# Design review: a minibinder for UPF0125 protein DOQ08_01793

Target, from Pseudomonadales: MRVEVAYARPDKQQILEVAVPEGTTALEAVKASGIVDVFPEINPDEIDMGVFGKVVKKPASHVLQEGDRVELYRPLIIDPKQARLNRAKKKA

Starting minibinder, 75 residues: MSEEERRMMAILADIAAELEKAKSLEEVKKILAEAEKIYGPVSYTLNEDDDGEVLITLRATLKDGSTLEQFYKVQ

Nothing was tested at the bench: all structures and effects on binding were computed predictions.

The site centred on the target's strand around Tyr73 to Leu76, which paired through backbone hydrogen bonds with the binder's third strand. The binder's two helices rested against target Leu76, while its Asp49, Asp51 and Glu53 formed salt bridges with target Lys57. Below, residues belong to the binder unless identified as the target's. Each step was compared with the baseline, the best design up to that point.

## 1. Phe71→Asn

Phe71→Asn was predicted to be strongly deleterious and was discarded. From the third strand, the phenyl ring had packed against target Ala6, Arg69, Glu71 and Tyr73. The variant could not be placed reliably, so its contacts were unknown, but a small polar amide was probably a poor substitute for that broad nonpolar surface.

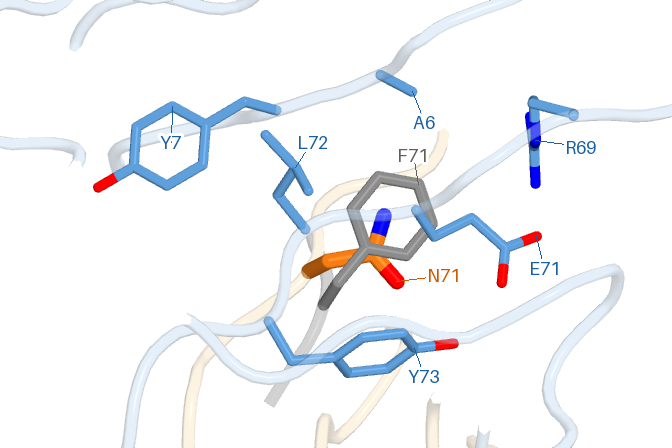
Phe71→Asn overlaid on the earlier pose, with the old side chain gray, the new one orange, and target Ala6, Tyr7, Arg69, Glu71, Leu72 and Tyr73 blue. Here and below, any dashes link polar atoms that lie close in one sampled model; the description keeps to bonds found in a majority of the models.

## 2. Leu19→Val

The prediction for Leu19→Val was neutral, and leucine stayed. Either side chain reached target Leu76 from the first helix, suggesting that a shorter hydrophobic group sufficed. Nearby, Glu20 gained contact with target Leu76 as Val28 shifted to target Ile78.

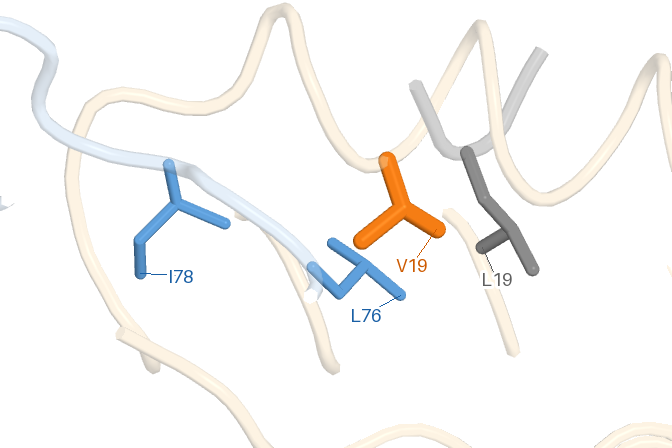
Leu19→Val beside target Leu76 and Ile78.

## 3. Leu55→Tyr + Glu69→Val

Together, Leu55→Tyr + Glu69→Val were predicted to be deleterious, and neither was kept. In the second strand, tyrosine retained leucine's contacts with target Val55 and Tyr73 but lost target Lys54. In the third, valine preserved the backbone hydrogen bond to target Gln13 but could not form glutamate's salt bridge with target Arg69. Either mutation, or both, could have been responsible.

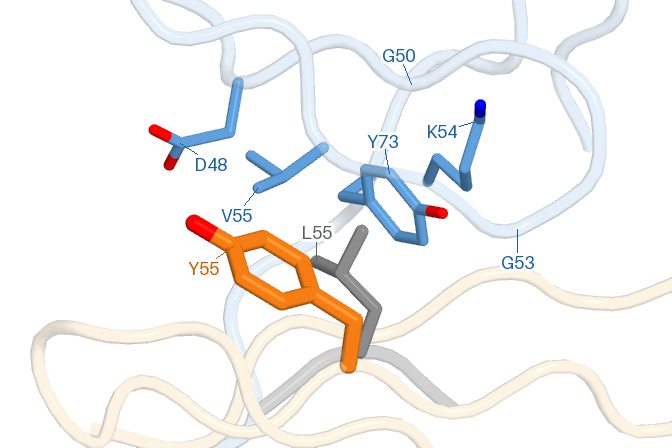
Leu55→Tyr among target Asp48, Gly50, Gly53, Lys54, Val55 and Tyr73.

## 4. Val74→Tyr

Val74→Tyr came out neutral in the prediction, leaving the baseline unchanged. Near the end of the third strand, both residues lay against target Ile78. Small packing gains elsewhere may have offset losses that included the backbone hydrogen bond between Gln75 and target Ile78.

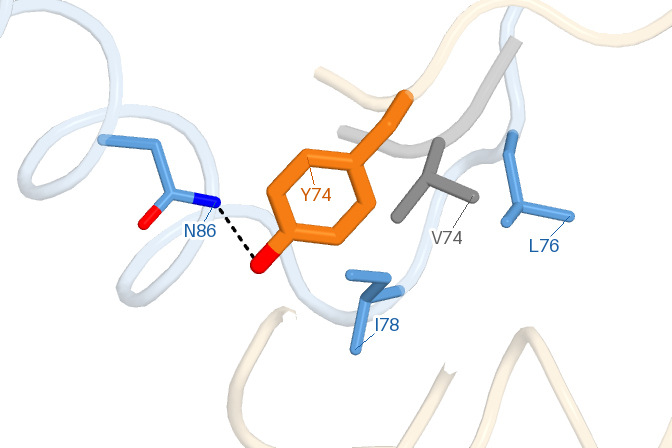
Val74→Tyr with target Leu76, Ile78 and Asn86.

## 5. Ala13→Leu

Ala13→Leu was predicted to be neutral and was not adopted. Alanine in the first helix had only grazed target Pro10, whereas leucine packed against it. Tyr72 meanwhile lost contact with target Arg74, so the added nonpolar contact may have been part of an even trade.

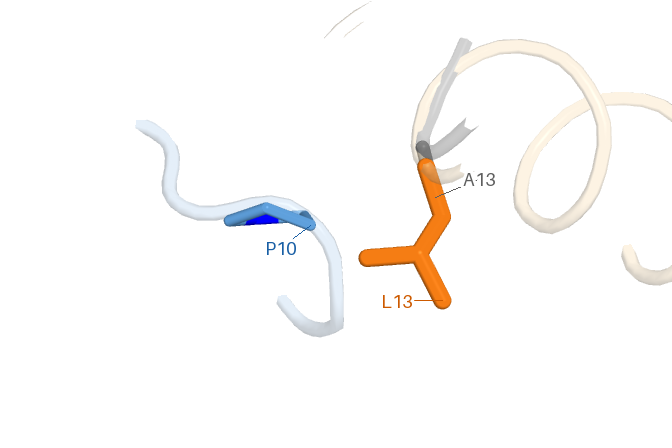
Ala13→Leu next to target Pro10.

## 6. Tyr72→Phe

Tyr72→Phe had a neutral predicted effect, so tyrosine remained. Both rings packed from the third strand against target Arg74 and Leu76, implying that the hydroxyl contributed little.

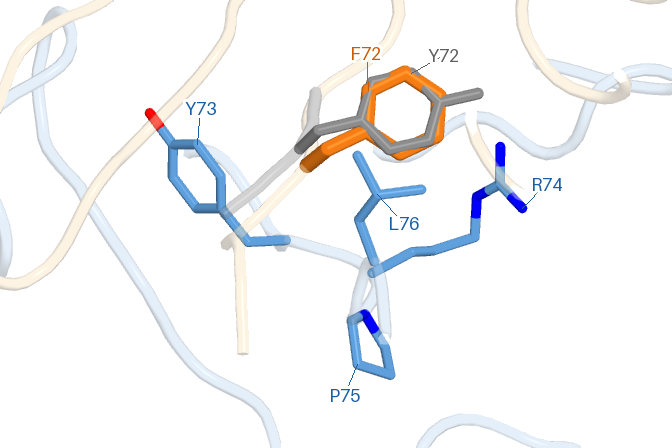
Tyr72→Phe alongside target Tyr73, Arg74, Pro75 and Leu76.

## 7. Phe71→Trp

Phe71→Trp was predicted to be deleterious and was dropped. Tryptophan kept the backbone hydrogen bond to target Arg74 and reached target Tyr7 and Ala8, but lost target Arg69. Leu68 also parted from target Gln13, and Glu53 lost its salt bridge. The larger ring may have fitted this space less well, despite its new contacts.

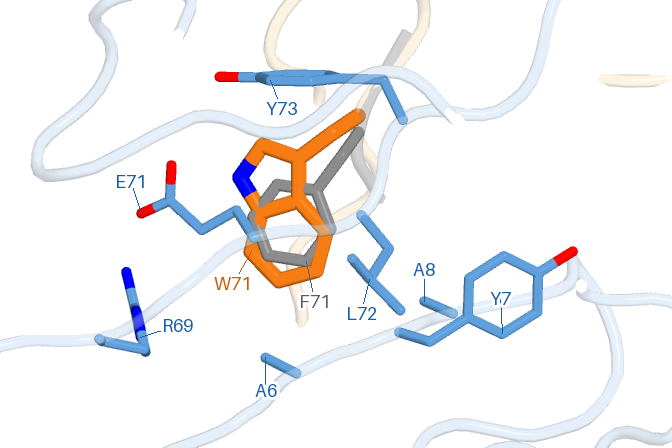
Phe71→Trp amid target Ala6, Tyr7, Ala8, Arg69, Glu71, Leu72 and Tyr73.

## 8. Gln70→Leu

Gln70→Leu was predicted to be beneficial and entered the baseline. This third-strand glutamine had hydrogen-bonded to the backbone of target Arg9; leucine instead packed against target Ala8, Arg9 and Pro10. Covering their nonpolar atoms was probably worth more than a hydrogen bond that water could also supply. The gain came despite Leu68 losing contact with target Gln13.

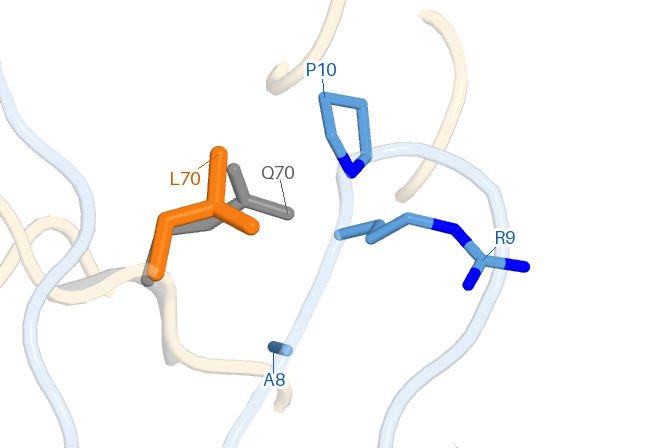
Gln70→Leu facing target Ala8, Arg9 and Pro10.

## 9. Leu25→Tyr + Asp51→Thr

The pair Leu25→Tyr + Asp51→Thr was computed to be neutral and was set aside. Position 25, in the second helix, remained at the fringe of target Ile78. At loop position 51, a hydrogen bond replaced the salt bridge to target Lys57, suggesting that an uncharged polar partner could serve, though this mutation was not tried alone. Thr67 lost a backbone hydrogen bond to target Gln13.

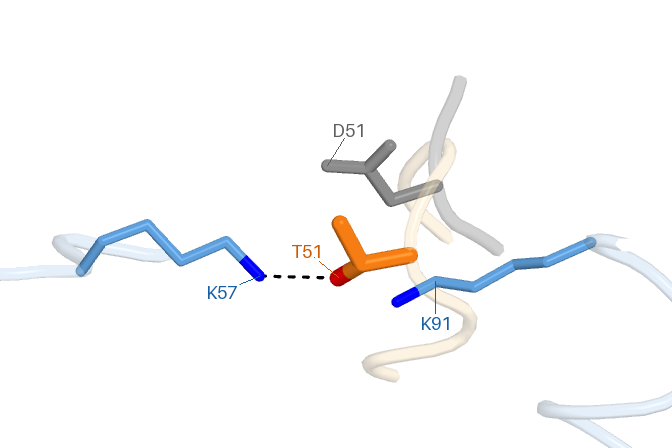
Asp51→Thr with target Lys57 and Lys91.

## 10. Glu53→Asn

For Glu53→Asn the prediction was deleterious, and the baseline stood. By now this second-strand glutamate made only marginal contact with target Val55 and Lys57. Asparagine settled against target Val55, but Asp49 lost its salt bridge to target Lys57 and Thr67 its backbone hydrogen bond to target Gln13. The latter loss had been tolerated in step 9, leaving the cause uncertain.

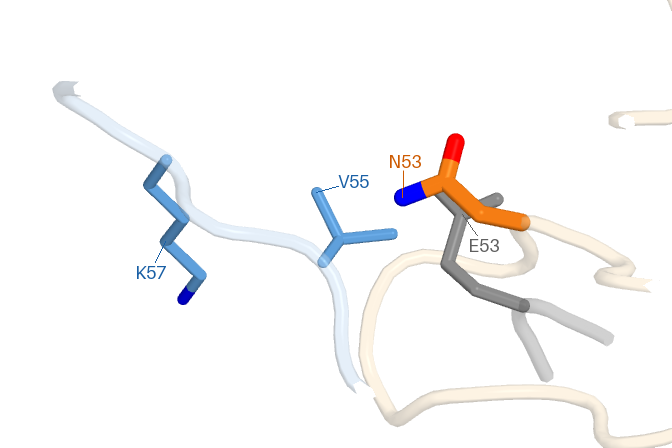
Glu53→Asn near target Val55 and Lys57.

## 11. Glu20→Gln + Val28→Ile

Glu20→Gln + Val28→Ile was predicted to be beneficial, and both mutations were carried forward. In the first helix, glutamine packed against target Leu76, which glutamate had scarcely reached. In the second, isoleucine maintained valine's contact with that same residue while adding a carbon. Less charge and more bulk plausibly suited this hydrophobic patch, but the two contributions could not be separated.

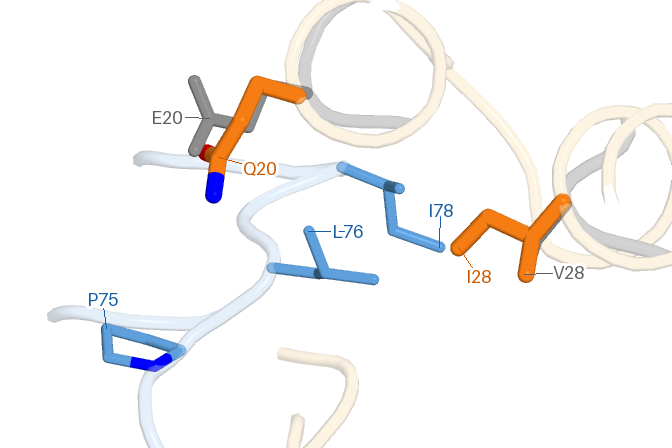
Glu20→Gln + Val28→Ile around target Pro75, Leu76 and Ile78.

## 12. Glu69→Tyr

Glu69→Tyr had a beneficial predicted effect and joined the baseline. The backbone hydrogen bond to target Gln13 survived. In place of the salt bridge with target Arg69, tyrosine both hydrogen-bonded to that arginine and packed against it, and also reached target Ile15. A ring with a polar tip appeared to suit this mixed surface. Nearby, Phe71 exchanged target Arg69 for target Ala8.

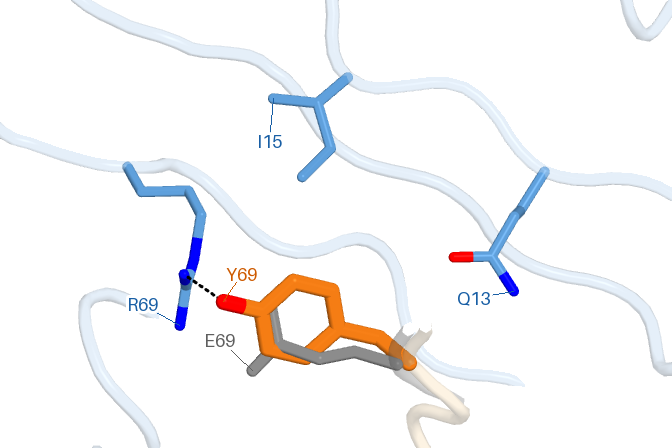
Glu69→Tyr with target Gln13, Ile15 and Arg69.

## 13. Tyr69→Asp

Tyr69→Asp was predicted to be deleterious, so tyrosine was retained. Aspartate restored a salt bridge to target Arg69 but gave up the packing against target Ile15 and Arg69. Both acidic residues had now fared worse than tyrosine, supporting the inference that covering this surface mattered more than pairing its charge.

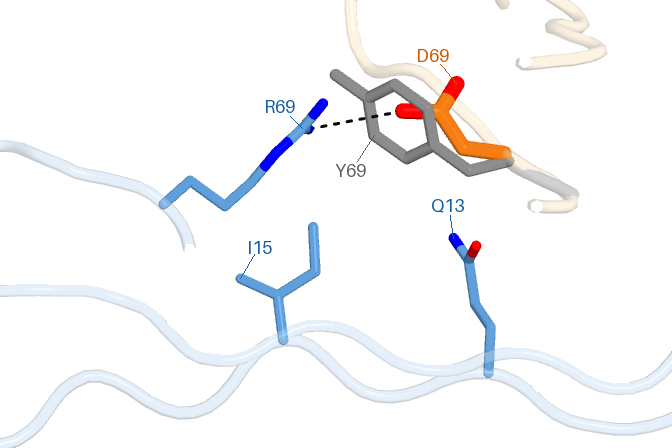
Tyr69→Asp with target Gln13, Ile15 and Arg69.

## 14. Glu53→Asn

Repeated on the newer baseline, Glu53→Asn was predicted to be neutral and was not kept. As in step 10, asparagine packed against target Val55 and Asp49 lost its salt bridge to target Lys57. That loss alone therefore did not explain the earlier penalty, which may have depended on the surrounding sequence.

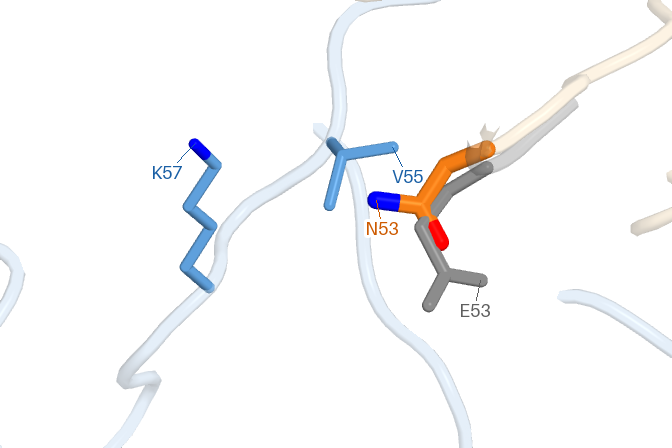
Glu53→Asn beside target Val55 and Lys57.

## 15. Ala22→Val + Ile56→Ala

Ala22→Val + Ile56→Ala was computed to be deleterious and was rejected. Loop position 22 still only brushed target Ile77 and Ile78, while second-strand position 56 lost its faint contact with target Leu76. Elsewhere, Gln20 came away from target Leu76, and Leu70 from target Ala8 and Arg9. Shortening the isoleucine may have loosened the binder's own packing, but neither mutation was isolated.

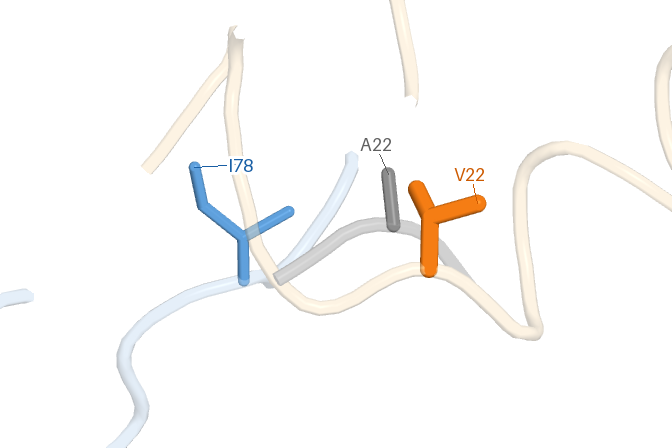
Ala22→Val near target Ile78.

## 16. Lys23→Arg

Lys23→Arg was predicted to be neutral, and lysine stayed. The exchange preserved a positive charge at a loop position that hardly met target Ile78 in either form. Gln20 lost its packing against target Leu76 without evident cost.

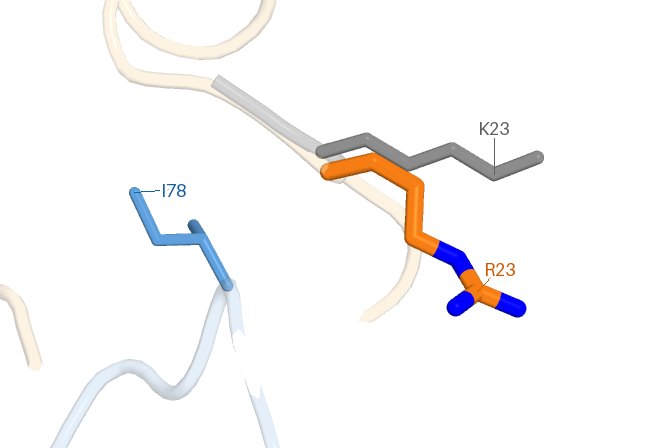
Lys23→Arg near target Ile78.

## The resulting design

Best design overall: MSEEERRMMAILADIAAELQKAKSLEEIKKILAEAEKIYGPVSYTLNEDDDGEVLITLRATLKDGSTLYLFYKVQ

It carried Glu20→Gln + Val28→Ile + Glu69→Tyr + Gln70→Leu. Relative to the start, the combination was predicted to be strongly beneficial, and its interface was modelled with confidence.

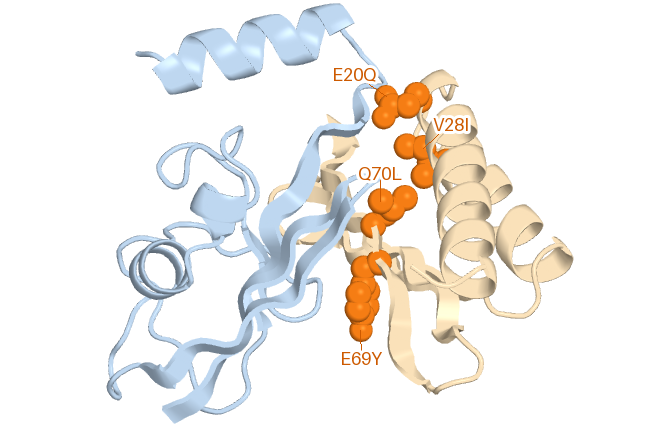
The final complex, with the target pale blue, the binder pale orange and the side chains that differ from the start as orange spheres.

## What the predictions favored

The favored interface was built on the binder's third strand, with Phe71, Lys73 and Gln75 pairing their backbones with target Arg74, Leu76, Ile78 and Asp79. Position 71 preferred phenylalanine to both a small amide and a larger ring. Position 70 favored a nonpolar leucine against target Ala8 to Pro10, and position 69 a tyrosine able to cover target Ile15 while hydrogen-bonding to target Arg69.

Around that strand, the predictions favored uncharged, mostly hydrophobic side chains over target Leu76 and Ile78, supplied by Leu19, Gln20, Ile28, Tyr72 and Val74, with some latitude at 19, 72 and 74. Leu55 covered target Val55 and Tyr73, Asp49 and Asp51 paired with target Lys57, and Lys73 paired with target Asp48.

The predictions argued against asparagine or tryptophan at 71 and acidic residues at 69. They also suggested caution at Glu53, where outcomes varied, and at Leu55 and Ile56, which were changed only in paired mutations.